# Changing an antibody Fv against a MoaD/ThiS family protein

The target, a MoaD/ThiS family protein from the TACK group: MGISVKLIGALRHISGKKDIEVPFIKSITVKDLIYEISEQAPQLKKTFCNQELNEPRSNALILVNGVEISALKGYETLLNNGDEVVFIPVVHGG

The starting Fv (heavy chain H: and light chain L:, each numbered sequentially; target residues carry no prefix): VH: EVQLVESGGGLMRPGGSLKLSCAASGFTLSTAFMSWVRQTPEKRLEWVAYILGTRGDTYYADTEKGRFTISRDNAKNTLYLQLSSLKIEDTAMYYCVRFSLVEPMQFYWGQGTSVTVSS VL: DIKMTQSPSSMYASLGERVTFTCKASQDISDFLSWFQQRPGKSPKTLIYRADKLQDGVPSRFSGSGSGQDYSLTISSLEYEDMGVYFCLQYYQLPLTFGGGTKLELK

Predicted complex (target, then binder):
């Protein structure tokens, strides 16, 4: 099972991957997942993190099983075995 | 380049304590998933402890629960394993392991530090 | 706990020979399996991750296969530098568990 991660649109091109499978060893947060993805793809780090503070800052919409994380516990949302996490780029910038 | 350098091993008597260190470079330790794994004299590999991501949650093998403590000093980018109430069965080479959850970097091993417990 | 069973425990093989090691998990581990090589006196080195993906810097003569509970590591043409002990690891769930190892010796 594990946690299924999908990167959509420009995020897929930046990472070179459309799907990522993450082992479910213990529950991790969305924040933990962001940091792990960011370590593997520096270009994604600019999208997901405040580089000077090393804190999550996502310019992408993040869905956990189809529900956007602001309707959950945000970056502290816990991920469980079998969850699907989708990162969707925000169309306009801030 | 990811590098992991363990130190602090030595010869101990049963009941003693020892603190192992793992100096990490090439990645940010404070957000990393890290583990200690030991190799017995019989060459069996045994997972010992795991520290989880940014929250620093810790998990231990059942046989070491209550005797060992995994921790990290983010300012020094150093991982620790505090060994207490040592037993002869704790004799092993102790490895620091960077566990990457996202491809392609799944596991990076240090060189190990030796712990011998004998009376 | 997920038990990992490796076979054989040891084997002899000749240079250029194709060799295969097996690793069986006591339950489905969804391909969260890695293979490691340990040369005498050295720390383990990752060969394969996620069952069949080759770690950067590892020669292409190494390959992994399998799914579910049954996994294999194959060396297509054995070289002298391949002597050592090979371990599998499941990282599907805690506790992380290793196979008992397969010792590969020349001749």
């Amino acid at each position: 099972m594990g946690i299924s991660v999908k990167l959509i649109g420009a995020l897929r091109h930046i990472s070179g991957k459309k799907d990522i499978e993450v082992p479910f060893i213990k529950s991790i947060t969305v924040k933990d997942l962001i940091y792990e993805i960011s370590e593997q793809a520096p270009q994604l780090k600019k999208t997901f993190c405040n580089q000077e503070l090393n804190e999550p800052r996502s310019n992408a919409l993040i869905l956990v099983n189809g529900v956007e994380i602001s309707a959950l516990k945000g970056y502290e949302t816990l991920l469980n075995n079998g969850d699907e996490v989708v990162f969707i780029p925000v169309v306009h910038g801030g | 380049e990811v590098q992991l350098v363990e130190s602090g091993g030595g010869l101990m008597r049963p009941g003693g304590s020892l603190k192992l260190s793992c100096a990490a470079s090439g990645f940010t330790l404070s957000t990393a998933f890290m583990s200690w794994v030991r190799q017995t004299p019989e060459k069996r590999l045994e997972w010992v402890a795991y520290i989880l991501g940014t929250r620093g949650d810790t998990y231990y093998a059942d046989t070491e629960k209550g005797r060992f403590t995994i921790s990290r000093d983010n300012a020094k980018n150093t991982l620790y394993l505090q060994l207490s109430s040592l037993k002869i069965e704790d004799t092993a080479m102790y490895y620091c392991v960077r566990f990457s959850l996202v491809e392609p970097m799944q596991f990076y091993w240090g060189q190990g530090t030796s712990v011998t417990v004998s009376s | 706990d997920i038990k990992m069973t490796q076979s054989p425990s040891s084997m002899y093989a000749s240079l250029g020979e194709r060799v295969t090691f097996t690793c069986k998990a006591s339950q489905d581990i969804s391909d969260f399996l890695s293979w490691f090589q340990q040369r005498p006196g050295k720390s383990p080195k990752t060969l394969i991750y996620r069952a069949d993906k080759l770690q950067d810097g590892v020669p292409s003569r190494f390959s992994g296969s399998g799914s579910g509970q049954d996994y294999s590591l194959t060396i297509s043409s054995l070289e002298y530098e391949d002597m050592g002990v090979y371990f599998c690891l499941q990282y599907y769930q805690l506790p992380l568990t290793f196979g008992g190892g397969t010792k590969l010796e020349l001749k």

All structures and binding outcomes here are computed predictions, not measurements.

## Mutant 1: H:V102Y

Problem: After H:V102Y, does predicted binding go down?

Solution: Yes, it goes down. H:Val102, in CDR-H3, packs between the target's strand residue Ile20 and helix residues Glu36, Ile37 and Gln40. The mutant has no reliable pose, so the surroundings, as they stand, may not accommodate the larger ring.

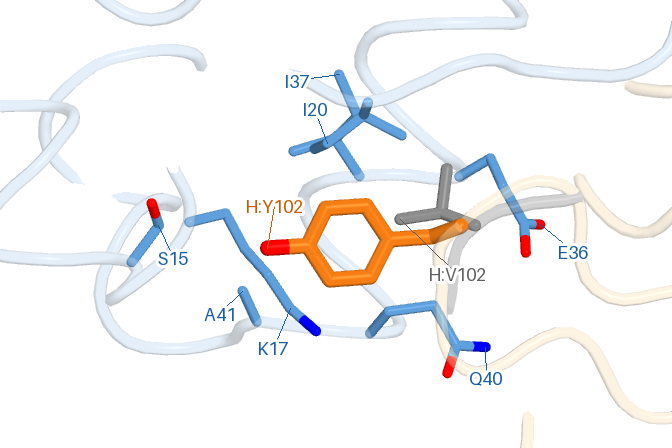
H:V102Y near Ile20, Glu36, Ile37 and Gln40, with the old side chain gray, the new one orange and target residues blue. Throughout, dashed lines are the polar contacts of just the one model drawn; the description keeps to bonds found in a majority of the models.

## Mutant 2: L:L94R

Problem: Is L:L94R predicted to bind more tightly than the incumbent?

Solution: No, more weakly. L:Leu94, in CDR-L3, rests against the loop residues Ile25 and Lys26. With arginine the docking becomes uncertain, perhaps because a positive charge suits neither greasy Ile25 nor positive Lys26.

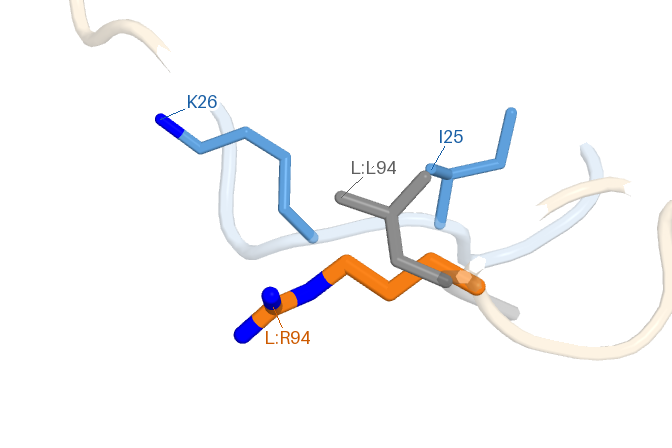
L:L94R beside Ile25 and Lys26.

## Mutant 3: H:L101A

Problem: What does H:L101A do to predicted affinity?

Solution: It lowers it. H:Leu101, in CDR-H3, lies against Val22, Pro23 and Glu36, and its backbone hydrogen-bonds to Glu36. The mutant cannot be placed with confidence. Alanine keeps the backbone groups, so lost hydrophobic bulk is the likely cause.

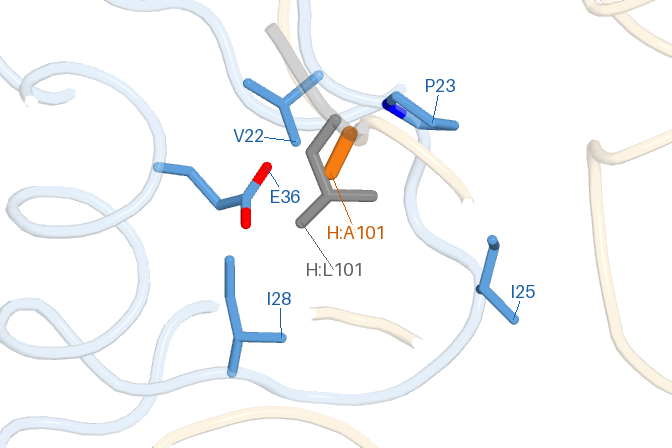
H:L101A near Val22, Pro23 and Glu36.

## Mutant 4: L:Y92F

Problem: Does L:Y92F enhance predicted binding?

Solution: No, it is essentially unaltered. L:Tyr92, in CDR-L3, hydrogen-bonds to Asn81. Phenylalanine lacks the hydroxyl and only grazes Met1, Phe24 and Ile25, which suggests the bond is worth little. The incumbent stays.

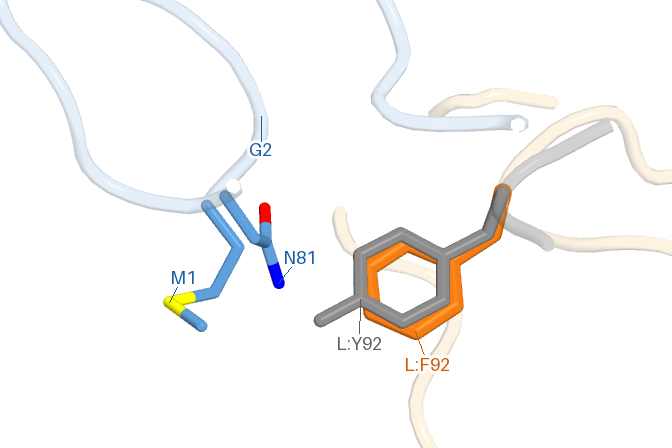
L:Y92F near Met1, Gly2 and Asn81.

## Mutant 5: L:L94K

Problem: Does predicted binding drop after L:L94K?

Solution: Yes, it drops. Lysine replaces the leucine that covers Ile25 and Lys26, and no dependable pose emerges. As with arginine, a cation seems a poor substitute for nonpolar packing beside a target lysine.

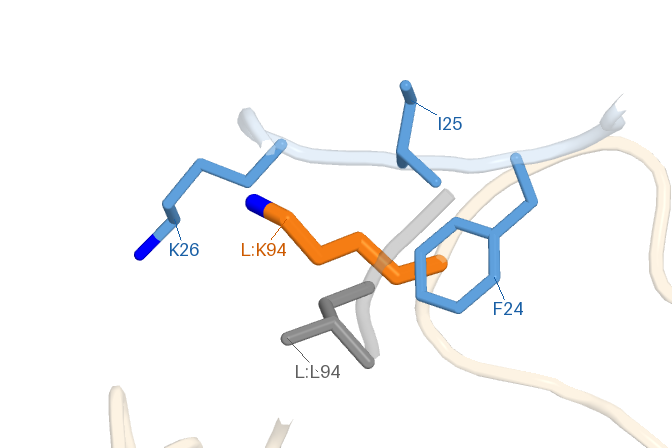
L:L94K beside Phe24, Ile25 and Lys26.

## Mutant 6: H:V102I

Problem: Does the modelled H:V102I mutant bind more tightly than the incumbent?

Solution: No, binding is essentially unchanged. Isoleucine touches Ile20, Glu36, Ile37 and Gln40, just as valine does. The extra carbon apparently fits but finds no new partner, and valine stays.

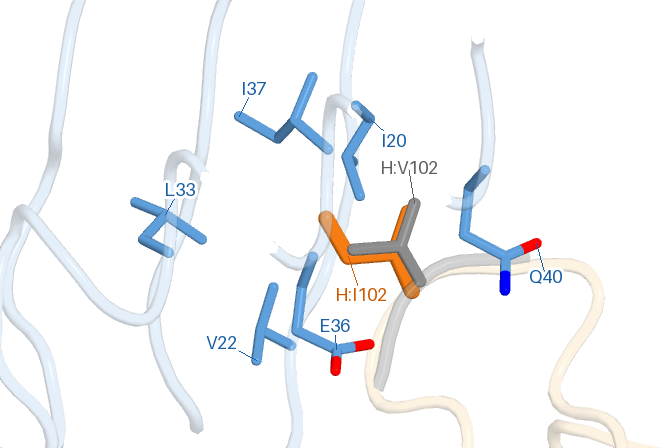
H:V102I among Ile20, Glu36, Ile37 and Gln40.

## Mutant 7: H:R55Y

Problem: How does H:R55Y affect computed affinity?

Solution: It reduces it. H:Arg55, in CDR-H2, hydrogen-bonds to the backbone of Ser27 and leans on Thr29. The mutant's placement is uncertain; a rigid ring may be unable to follow this target loop as a long, flexible donor does.

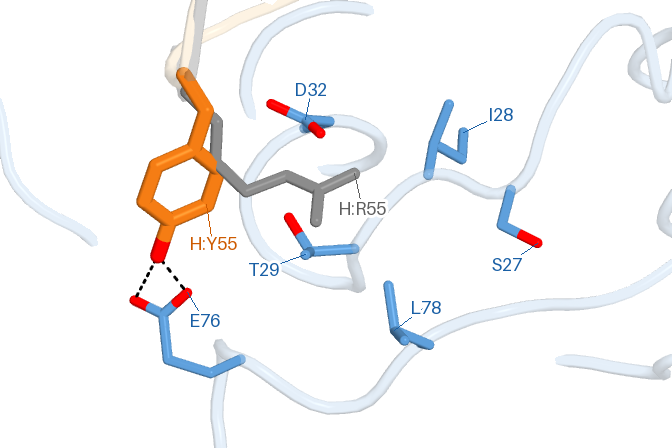
H:R55Y near Ser27, Ile28 and Thr29.

## Mutant 8: H:R98D

Problem: Is predicted binding enhanced by H:R98D?

Solution: No, it is greatly diminished. H:Arg98, at the base of CDR-H3, forms a salt bridge with Glu36 on the target helix. Aspartate gives no trustworthy pose. Losing the bridge probably explains this, and like-charge repulsion may add to it.

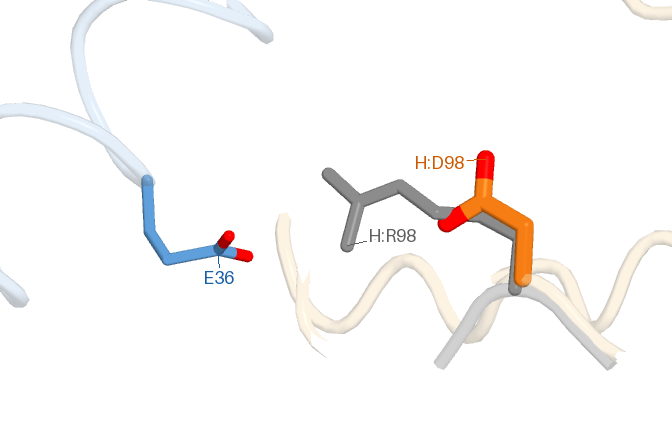
H:R98D laid onto the earlier design's pose, near Glu36.

## Mutant 9: H:T54H

Problem: After H:T54H, does predicted binding go down?

Solution: No, it goes up, and this mutant becomes the incumbent. H:Thr54, in CDR-H2, packs on Lys31 and Tyr35 and hydrogen-bonds to Asp32 through both side chain and backbone. Histidine keeps the packing and backbone bond, but trades the side-chain bond for one to Thr29. Its longer, polar ring may better span the helix and adjoining loop.

Shifts elsewhere may also contribute. The H:Val102 backbone now bonds to Gln40, and L:Tyr92 pairs backbones with Phe24, while H:Tyr50 and H:Phe99 leave Ile25 and L:Phe32 leaves Gly2.

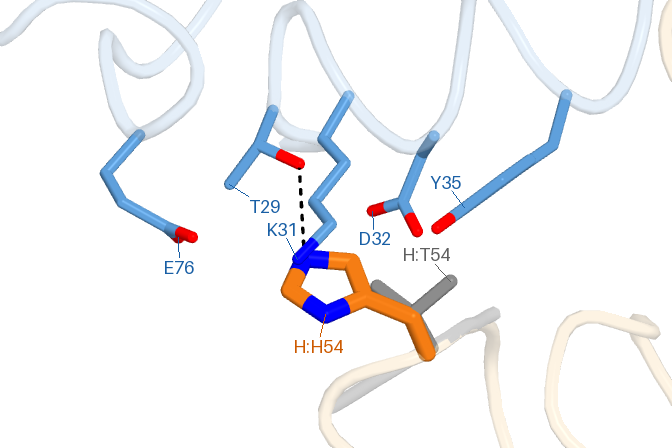
H:T54H with Thr29, Lys31, Asp32 and Tyr35.

## Mutant 10: H:V102Y

Problem: With H:His54 present, is H:V102Y predicted to bind more tightly than the incumbent?

Solution: No, binding is weaker, so valine stays. Tyrosine retains Ile20, Ile37 and Gln40 and reaches Ala41, but loses valine's Glu36 contact and backbone bond to Gln40. The neighboring H:Glu103 also loses a backbone bond to Lys17, though H:Ser100 gains a bond to Glu36. In this background, the ring seems to fit at the expense of the loop's backbone anchoring.

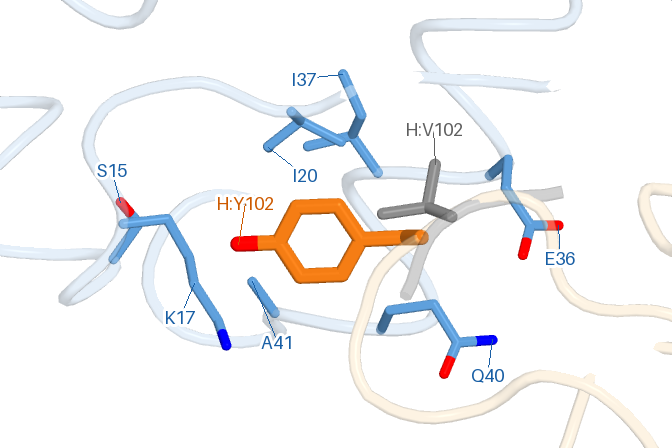
H:V102Y near Lys17, Ile20, Ile37, Gln40 and Ala41.

## Mutant 11: H:S100Y

Problem: What does H:S100Y do to predicted affinity?

Solution: It raises it, and the change joins H:T54H in the incumbent. H:Ser100, in CDR-H3, hydrogen-bonds to Gln40, whereas tyrosine lies against both Glu39 and Gln40. Covering their side-chain carbons with a broad ring plausibly outweighs a small polar contact. Elsewhere, H:Asp57 comes to rest on Ser27 and L:Tyr92 loses its backbone bond to Phe24.

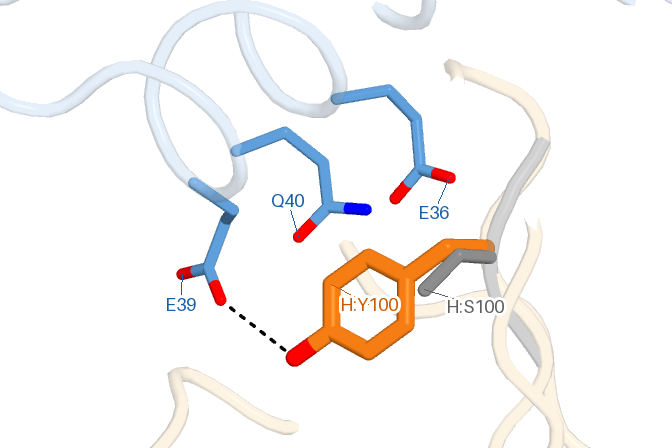
H:S100Y beside Glu36, Glu39 and Gln40.

## Mutant 12: H:V102Y

Problem: With H:His54 and H:Tyr100 present, does H:V102Y enhance predicted binding?

Solution: Yes, and it is carried forward. Tyrosine gives up valine's Glu36 contact, keeps Ile20, Ile37 and Gln40, and extends to Val5 and Lys17. This time the backbone bond to Gln40 survives, and H:Glu103 adds another. Farther away, H:Tyr50 replaces H:Leu52 against Ile25, L:Arg50 bonds to the Glu21 backbone, and H:Asp57 leaves Ser27.

Only H:Tyr100 distinguishes this mutant from mutant 10. It may seat the loop so that the ring can reach between strand and helix without breaking backbone bonds.

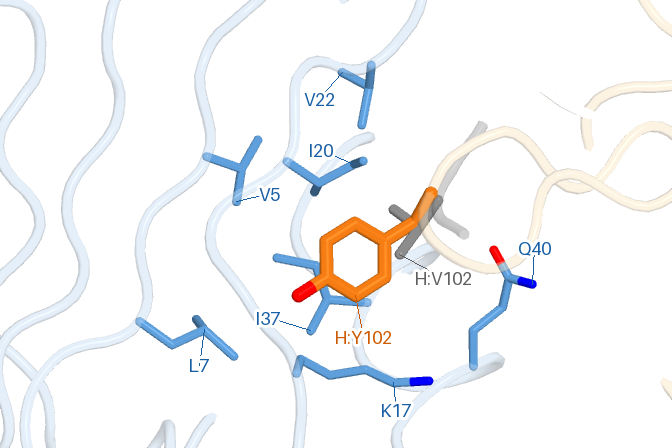
H:V102Y among Val5, Lys17, Ile20, Ile37 and Gln40.

## Mutant 13: H:R98S

Problem: Does predicted binding fall after H:R98S?

Solution: Yes, steeply. Serine is short and neutral, so it cannot maintain arginine's salt bridge to Glu36, and the pose becomes unreliable. Removing the positive side chain appears to be damaging even without adding a negative one.

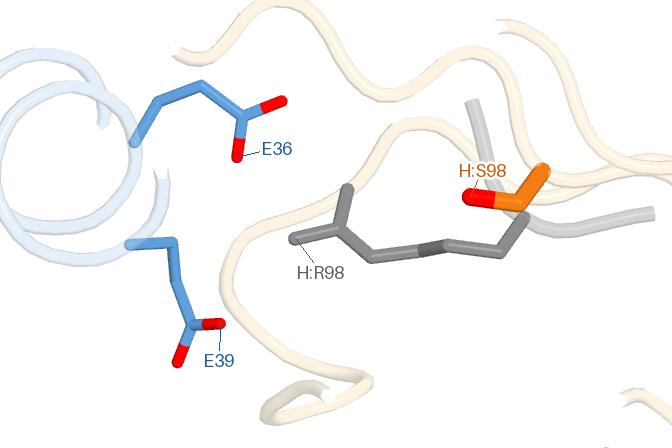
H:R98S laid onto the earlier design's pose, near Glu36 and Glu39.

## Mutant 14: H:R98L

Problem: Is H:R98L expected to bind more tightly than the incumbent?

Solution: No, far more weakly. Leucine offers bulk but no charge for Glu36, and no convincing complex results. An acidic, a small polar and a hydrophobic replacement all fare badly, pointing to the salt bridge as the common loss.

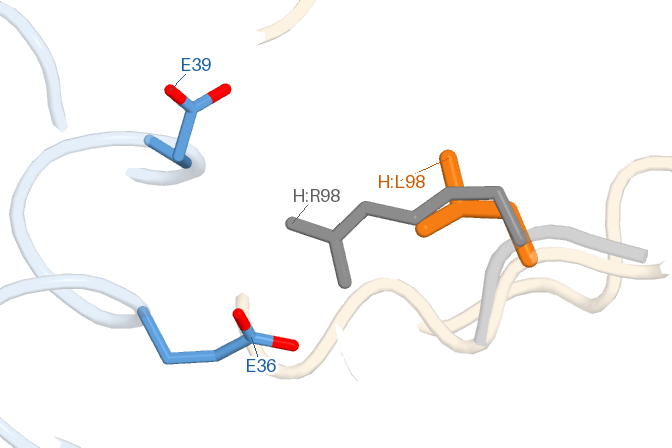
H:R98L laid onto the earlier design's pose, near Glu36 and Glu39.

## Mutant 15: H:P104E

Problem: What happens to computed affinity with H:P104E?

Solution: It falls sharply. H:Pro104, in CDR-H3, hydrogen-bonds to Gln40 through its backbone, while the mutant has no well-supported pose. Proline may hold the loop in shape, and glutamate would both loosen it and bring negative charge toward an acidic helix.

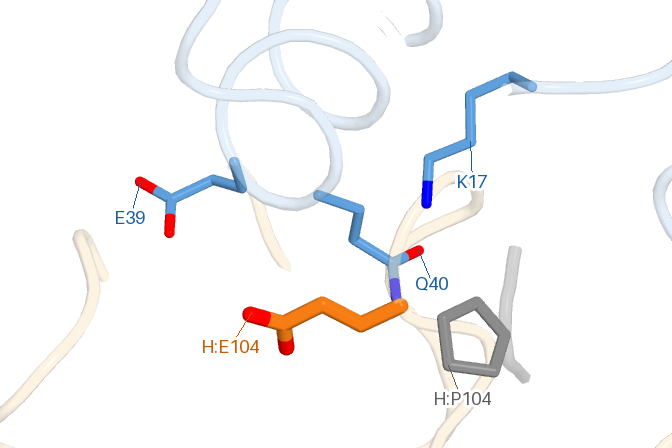
H:P104E laid onto the earlier design's pose, near Lys17, Glu39 and Gln40.

## Mutant 16: H:E103L

Problem: Is modelled binding enhanced by H:E103L?

Solution: No, it is much diminished. H:Glu103, in CDR-H3, makes backbone hydrogen bonds to Lys17 and Gln40, and with leucine the docking is uncertain. Leucine has the same backbone, so these contacts do not explain the result. Loop shape or attraction to Lys17 may be involved.

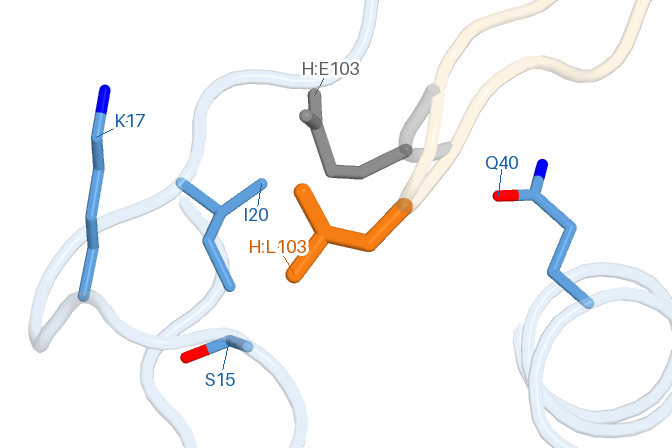
H:E103L near Lys17, Ile20 and Gln40.

## Mutant 17: L:Y91V

Problem: After L:Y91V, does predicted binding go down?

Solution: No, it stays level. L:Tyr91, in CDR-L3, packs on Pro23, which valine only brushes, and L:Arg50 loses its salt bridge to Glu21. Neither contact seems decisive, and the incumbent stays.

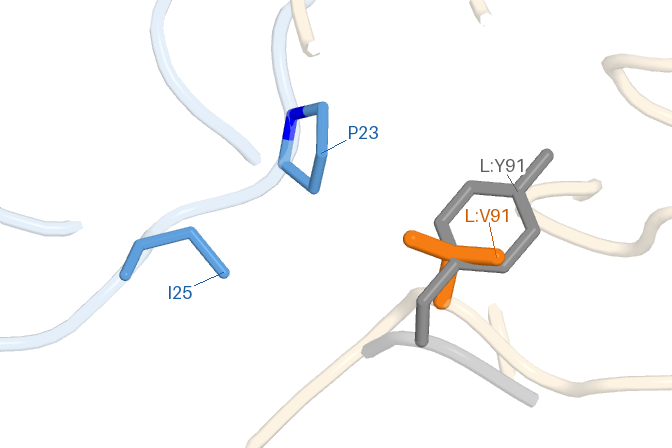
L:Y91V beside Pro23 and Ile25.

## The resulting design

The best design carries H:T54H, H:S100Y and H:V102Y. It is predicted to bind far better than the start, with a confidently modelled interface.

Its sequence: VH: EVQLVESGGGLMRPGGSLKLSCAASGFTLSTAFMSWVRQTPEKRLEWVAYILGHRGDTYYADTEKGRFTISRDNAKNTLYLQLSSLKIEDTAMYYCVRFYLYEPMQFYWGQGTSVTVSS VL: DIKMTQSPSSMYASLGERVTFTCKASQDISDFLSWFQQRPGKSPKTLIYRADKLQDGVPSRFSGSGSGQDYSLTISSLEYEDMGVYFCLQYYQLPLTFGGGTKLELK

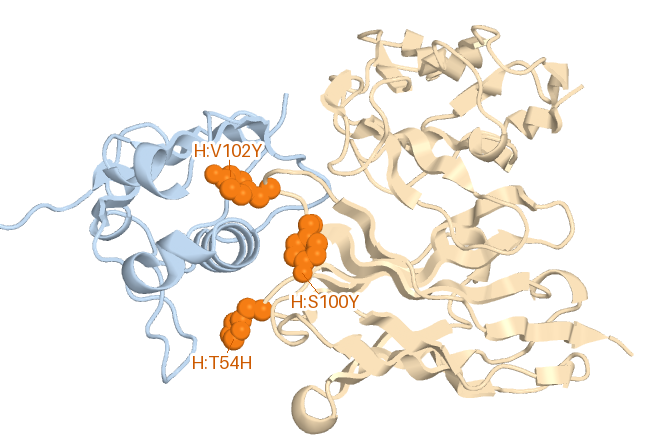
The whole final complex, with the target pale blue, the binder pale orange and the changed side chains as orange spheres.

## What this target wants from a binder

The predictions favor a binder that grips the target's helix and neighboring strand with CDR-H3. They call for H:Arg98 opposite Glu36, a broad ring at H:100 over Glu39 and Gln40, and hydrophobic bulk at H:101 against Pro23 and Ile25. At H:102, valine or isoleucine serves, and tyrosine is favored only once H:Tyr100 is present. H:Glu103 and H:Pro104, whose backbones hold Gln40, are best retained.

Toward the helix's other end, the predictions favor histidine at H:54 against Lys31 and Tyr35, and arginine over tyrosine at H:55. In the light chain, nonpolar L:Leu94 suits Ile25 and Lys26, while L:91 tolerates valine and L:92 tolerates phenylalanine.

They disfavor removing the charge at H:98, shrinking H:101, putting leucine at H:103 or glutamate at H:104, and placing a cation at L:94. They also caution against judging a large side chain apart from its neighbors in the loop.